# Mutations in a nanobody designed against Cas2

The target is the CRISPR-associated endoribonuclease Cas2.

Target sequence: MFVILVYDVKAKRNNKILKTCRKYLRHVQKSVFEGNLTEAKLKRLKNELKKISNEKEDSIIIYRFETLKYSSKEVLGTYEEDSVFL

Starting nanobody, numbered sequentially along the chain: QVQLQESGGGLVQPGGSLRLSCAASGFTIGDYGMSWVRQAPGEGREWVSYIRPGRDITYYARSVKGRFTIARDNVKNTLYLLMDSLKSDDTAVYYCARHDIDTKRLKVTLHWGQGTQVTVSS

The predicted pose of the binder on its target:
Amino acid sequence: MFVILVYDVKAKRNNKILKTCRKYLRHVQKSVFEGNLTEAKLKRLKNELKKISNEKEDSIIIYRFETLKYSSKEVLGTYEEDSVFL
Amino acid sequence: QVQLQESGGGLVQPGGSLRLSCAASGFTIGDYGMSWVRQAPGEGREWVSYIRPGRDITYYARSVKGRFTIARDNVKNTLYLLMDSLKSDDTAVYYCARHDIDTKRLKVTLHWGQGTQVTVSS
Repeated sequence: MFVILVYDVKAKRNNKILKTCRKYLRHVQKSVFEGNLTEAKLKRLKNELKKISNEKEDSIIIYRFETLKYSSKEVLGTYEEDSVFL
Repeated sequence: QVQLQESGGGLVQPGGSLRLSCAASGFTIGDYGMSWVRQAPGEGREWVSYIRPGRDITYYARSVKGRFTIARDNVKNTLYLLMDSLKSDDTAVYYCARHDIDTKRLKVTLHWGQGTQVTVSS
């Protein structure tokens, strides 16, 4: 699947989040990553990000682009917006 | 004003080829991530391919990888989808889409074109 990952994290954790995302995805612009992932690799990335992020202070949003449906997003941390149509 | 106009669709037999074009106006196509997305009759929209801003780094849905090629011509401000080895399952309206990324709101949205019909039928 193709994913776009965007984040807003505290400055003290930014380097670690960036380095972790770079292991799985390509850096496109500040706080934006993209690329192809398997379900297994996406699960691994999410688990790593959970370990290094702060649920109360950080927001990490993963937009998934799939061959069957085009409307999923995943939130790590705080985010109160409605679902976004892609 | 931002506009995307697809063309090049048509009727083709299985195994055939088509080249879709998406003429962009109101923005520089190389500055944005661009996708092709398709919608079969009675179905939701399916992502097909993506090309990143700036560099020609491309991604494909598993169902089209090896058969379709996304390309961009920055001089003509036009996006292409080269489709080979077409199958009946490829029958759909094909849309060009610009990715709009709002990093402050953490939102990715798409600006859509009008679509062009591709029909693969014997």

All structures and binding changes are computed predictions, not measurements.

## H99→Q

H99→Q in CDR3 is predicted to bind worse than the starting design, which remains the parent sequence. The histidine rests against target F65. Glutamine may lack a useful ring contact, but the mutant cannot be placed reliably enough to tell.

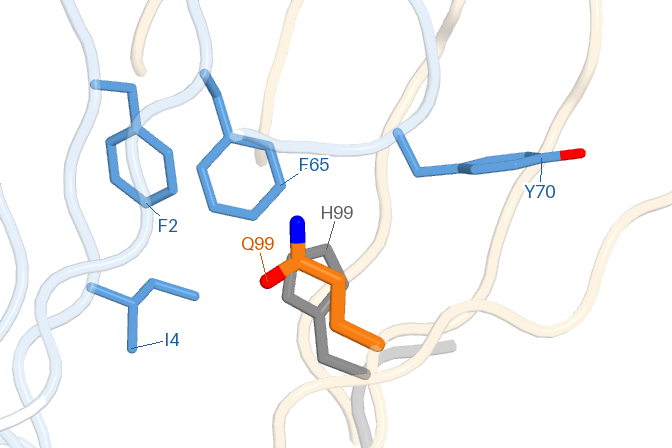
H99→Q, with the old side chain in gray, the new one in orange and target F2, I4, F65 and Y70 in blue. These views use one predicted model apiece and draw its polar contacts as dashes; the text follows the consensus of the predictions, so the two can differ.

## V108→I

V108→I in CDR3 is predicted to bind better and becomes the parent sequence. Both residues contact target I4 and Y63 and make a backbone hydrogen bond to Y63. The extra carbon probably fills this hydrophobic site more completely, although framework W112 loses its contact with target L86.

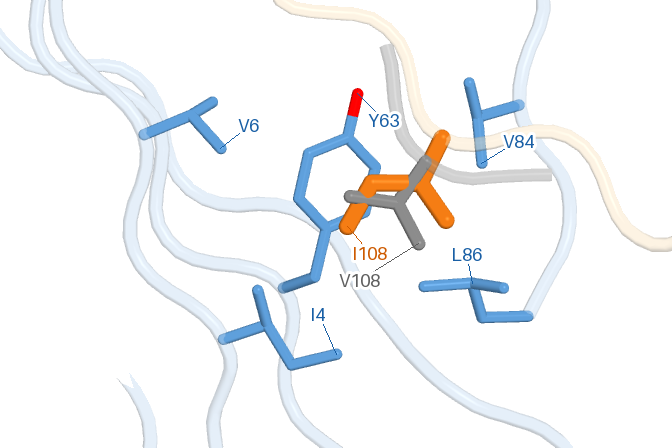
V108→I beside target I4, V6 and Y63.

## Y50→K/I101→N

The Y50→K/I101→N mutant is far inferior by the score. In the parent sequence, CDR2 Y50 lies against target F2 and hydrogen-bonds to target E34, while CDR3 I101 meets target V32. Polar replacements plausibly spoil this packing, but no dependable pose emerges and the two effects cannot be separated.

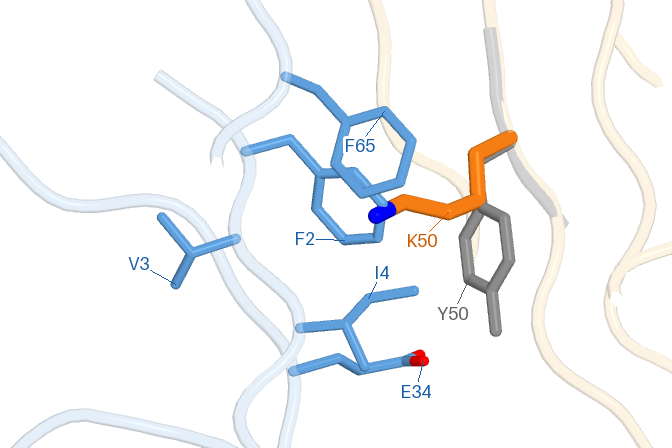
Y50→K laid onto the parent pose, near target F2, I4 and E34.

## I108→W

Predicted binding is much worse with I108→W. Isoleucine fits against target I4 and Y63, whereas the mutant has no well-defined placement. The indole ring is probably too large for this site.

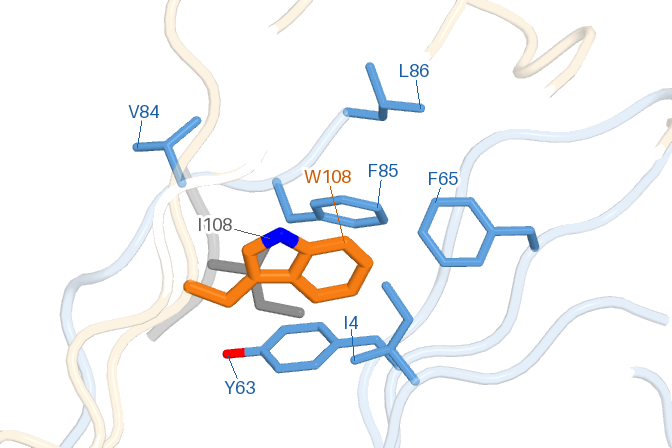
I108→W with target I4, Y63 and F65.

## I101→V

I101→V leaves predicted binding about the same and is not carried forward. The shorter side chain exchanges packing on target V32 for marginal contact with V6 and V32, while nanobody R52 gains contact with target V28. A slightly smaller aliphatic residue appears tolerable here.

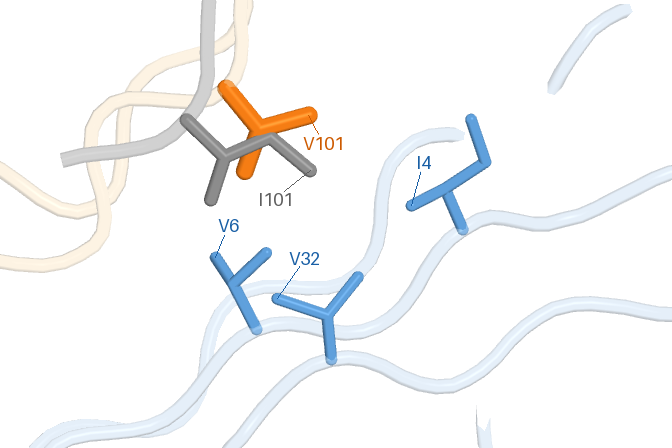
I101→V near target I4, V6 and V32.

## T103→Q/L110→W

By the score, the CDR3 mutant T103→Q/L110→W is about level with the parent sequence, which is retained. Where T103 only brushes the target, Q103 hydrogen-bonds to target Q29 and the K30 backbone and contacts V32. W110 replaces a faint contact with target L86 by packing against F65 and Y70, with a hydrogen bond to Y70.

Framework V37 and W112 also reach target Y70, while nanobody R52 loses its hydrogen bond to the target H27 backbone. The contacts do not explain why these additions bring no net gain.

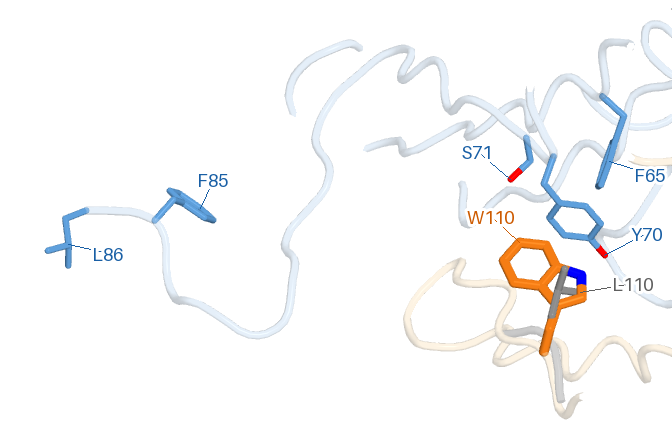
L110→W among target F65, Y70 and L86.

## G30→N/R52→S

G30→N/R52→S is predicted to bind far better and becomes the parent sequence. CDR1 position 30 has no persistent target contact before or after. In CDR2, R52 lies against target E34 and hydrogen-bonds to the H27 backbone, whereas S52 hydrogen-bonds to E34.

The pose shifts, with nanobody P53 leaving target V28 and nanobody R55 approaching the like-charged target R26. The small serine may let the loop settle more favorably, though neither mutation is tested alone.

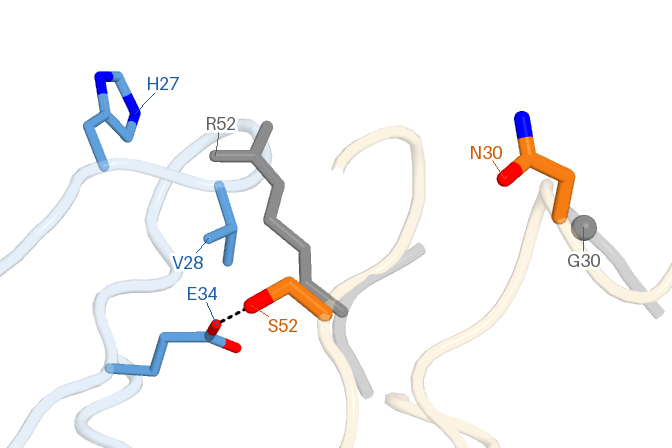
G30→N/R52→S with target H27, V28 and E34.

## R55→K/H99→W

R55→K/H99→W is markedly inferior by the score. Lysine keeps a positive charge in CDR2 near target R26, and W99 adds target I4 to the existing F65 contact. Tryptophan might crowd the interface, but the contacts alone do not account for the loss.

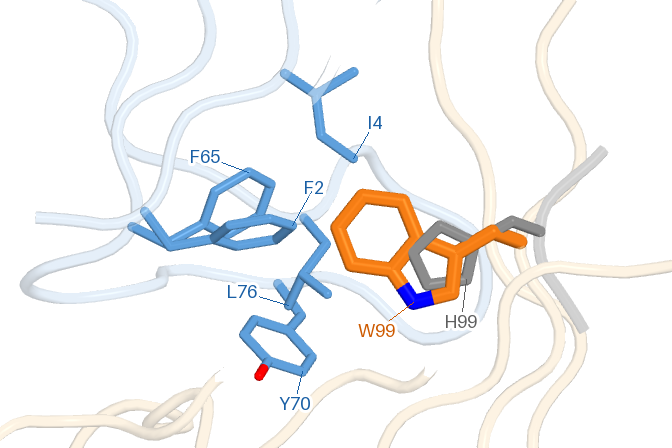
H99→W near target F2, I4 and F65.

## H99→I/T109→I

H99→I/T109→I is predicted to bind about as well as the parent sequence and is not adopted. I99 keeps the contact with target F65, suggesting that a ring is not essential. In CDR3, I109 grazes target V84 and L86, where threonine has no lasting partner. Nanobody K107 gains a salt bridge to target D82 and nanobody L110 meets target F85, while CDR2 Y59 loses contact with target E34.

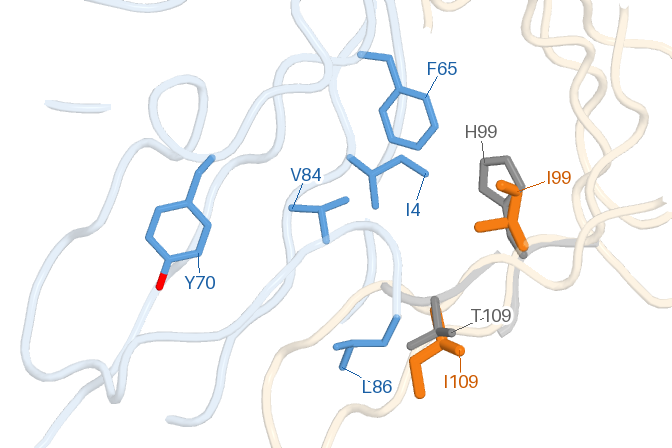
H99→I/T109→I with target F65, V84 and L86.

## P53→M/L106→P

P53→M/L106→P is superior by the score, and both mutations are carried forward. CDR2 position 53 stays peripheral, skimming target V28 and Q29 instead of E34, and nanobody S52 gains a hydrogen bond to target R26.

In CDR3, P106 retains leucine's contacts with target V6, Y7, D8, S59 and I61, but loses Y79 and the backbone hydrogen bond to Y63. Proline may compensate by stiffening the loop, although the gain could come from either mutation.

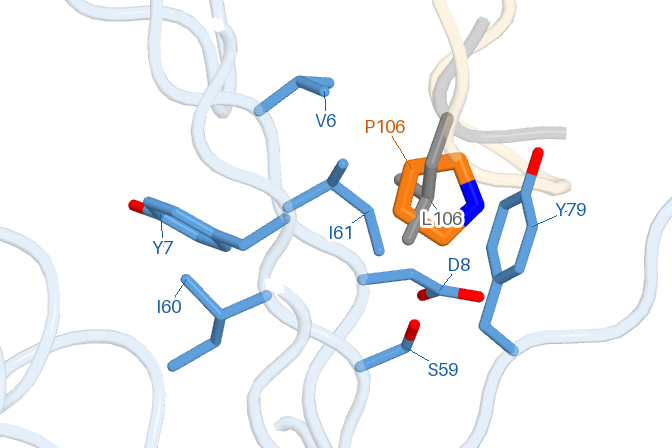
L106→P with target V6, Y7, D8, S59, I61 and Y79.

## I108→E

The I108→E mutant is predicted to bind far worse, and its pose is uncertain. Isoleucine's position against target I4 and Y63 probably suits a carboxylate poorly, since burying a charge without a partner is costly.

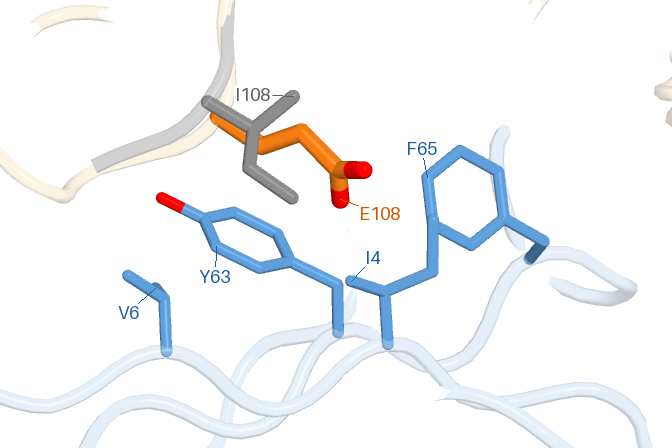
I108→E superimposed on the parent pose, beside target I4, V6 and Y63.

## T109→A

With T109→A, predicted binding is much worse. Threonine makes no consistent target contact and the mutant yields no reliable complex, so contacts offer no explanation. A β-branched residue may support the shape of CDR3, which would fit the tolerance of isoleucine in H99→I/T109→I.

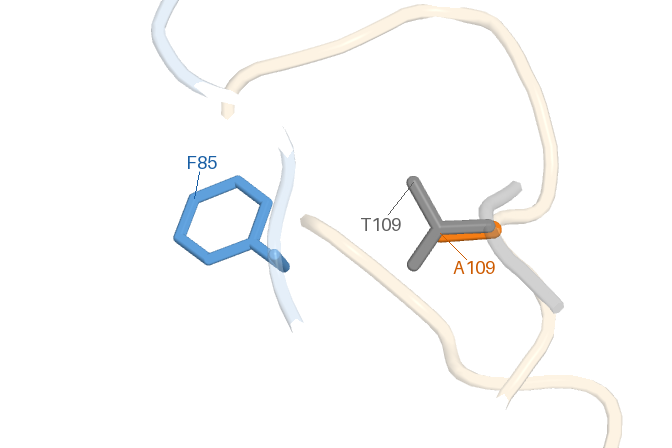
T109→A overlaid on the parent pose, with target F85.

## D102→I

D102→I in CDR3 is inferior by the score. Aspartate has no stable target partner, whereas isoleucine lightly touches target V6, against which nanobody I101 and I108 now also pack. These additions do not explain the decline; aspartate may instead help maintain the loop conformation.

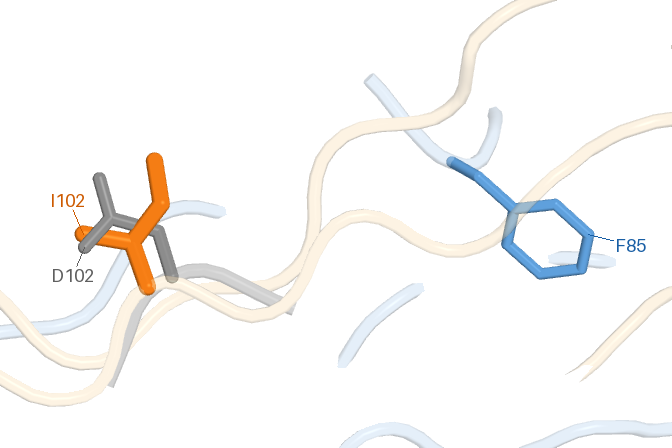
D102→I shown with target F85.

## Y50→N/D102→E

Y50→N/D102→E is predicted to bind far worse. Y50 contacts target F2, I4 and E34 and hydrogen-bonds to E34, but N50 keeps only F2. Unlike aspartate, E102 just reaches target V6.

Nanobody H99 gains contact with target I4, as do nanobody I101 and T103 with target V6. However, nanobody Y59 leaves target N36, and I108 loses its backbone hydrogen bond to target Y63. Removing the tyrosine is a plausible cause, though its effect is not isolated.

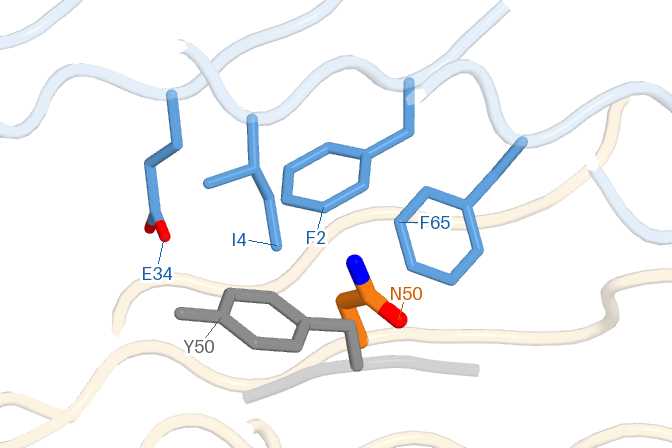
Y50→N beside target F2, I4 and E34.

## S52→Y/T103→W

By the score, S52→Y/T103→W is far inferior. Y52 gives up serine's hydrogen bonds to target R26 and E34, instead lying against V28 and E34 and bonding to the V28 backbone. W103 rests on target Q29, K30 and V32, which threonine only grazes. The added bulk may be a poor exchange for serine's polar contacts.

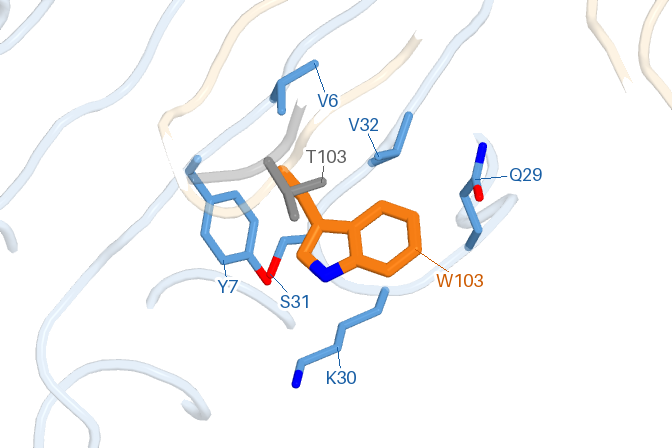
T103→W near target Q29, K30 and V32.

## Y50→V/S52→G

The Y50→V/S52→G mutant is predicted to bind much worse. V50 contacts target F2 and F65 but no longer I4 or E34, and G52 barely reaches F2 and E34. Framework W47 moves from target F2 to S71 and F85, and nanobody Y59 loses target E34 and G35. A new backbone hydrogen bond between nanobody M53 and target E34 apparently cannot make up for the bonds formed by the two lost hydroxyls.

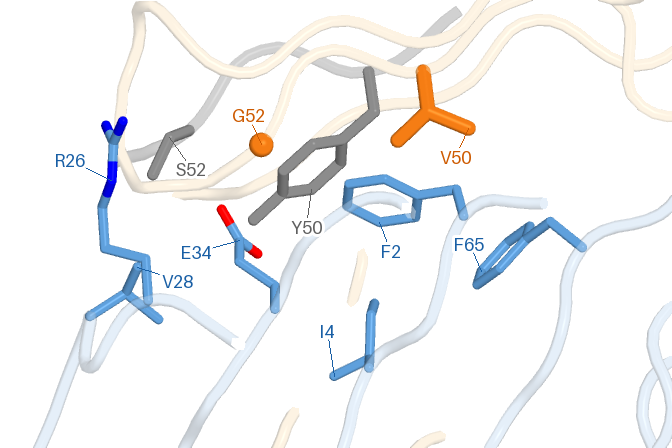
Y50→V/S52→G with target F2, R26, E34 and F65.

## I101→M/P106→Y

I101→M/P106→Y is predicted to bind worse and is not retained. M101 contacts target V6 as well as V32. Y106 keeps target Y7 and D8 and adds S31, but loses V6, S59 and I61. Nanobody I108 gains target V6, while nanobody Y59 loses target E34. Tyrosine may be too large for the site that holds leucine or proline, though methionine could also contribute.

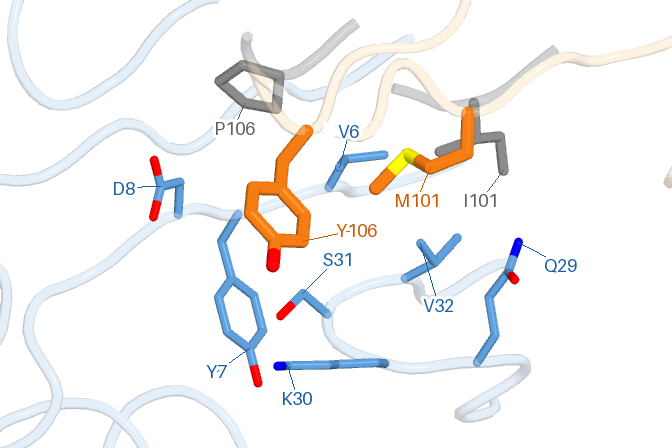
I101→M/P106→Y with target V6, Y7, D8, S31 and V32.

## Final design: G30→N/R52→S/P53→M/L106→P/V108→I

The best design carries these five mutations and is predicted to bind far better than the starting nanobody, with a confidently modelled interface.

Final sequence: QVQLQESGGGLVQPGGSLRLSCAASGFTINDYGMSWVRQAPGEGREWVSYISMGRDITYYARSVKGRFTIARDNVKNTLYLLMDSLKSDDTAVYYCARHDIDTKRPKITLHWGQGTQVTVSS

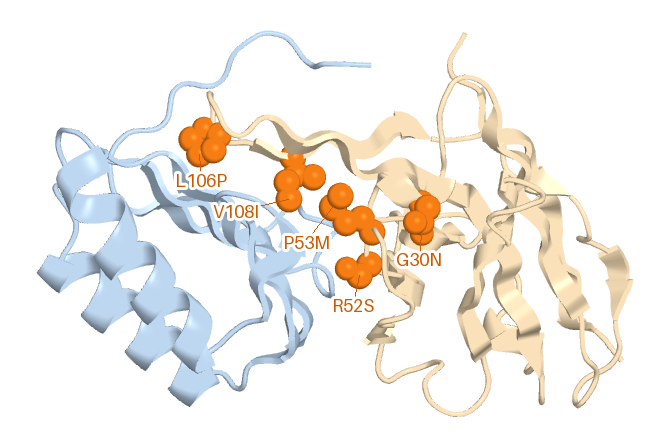
The final complex, with Cas2 in pale blue, the nanobody in pale orange and the mutated side chains as orange spheres.

The predictions favor compact, nonpolar CDR3 side chains against the Cas2 strands: isoleucine at 108 on target I4 and Y63, proline at 106 around target V6 and I61, and isoleucine or valine at 101 near target V32. At nanobody position 99, histidine, or possibly isoleucine, covers target F65.

In CDR2, they favor tyrosine at 50, which combines packing on target F2 and I4 with a hydrogen bond to E34, and a small serine at 52 that bonds to target R26 and E34. Nanobody W47 and Y59 add aromatic packing around target F2, and framework E43 forms a salt bridge with target K69, although these positions are not varied.

The predictions disfavor glutamate or tryptophan at nanobody position 108, glutamine at 99, and the paired mutations that remove Y50 or place large aromatics at 52, 99 or 106. They also favor keeping nanobody D102 and T109 despite their lack of steady target contacts. Additional contacts alone do not ensure better predicted binding.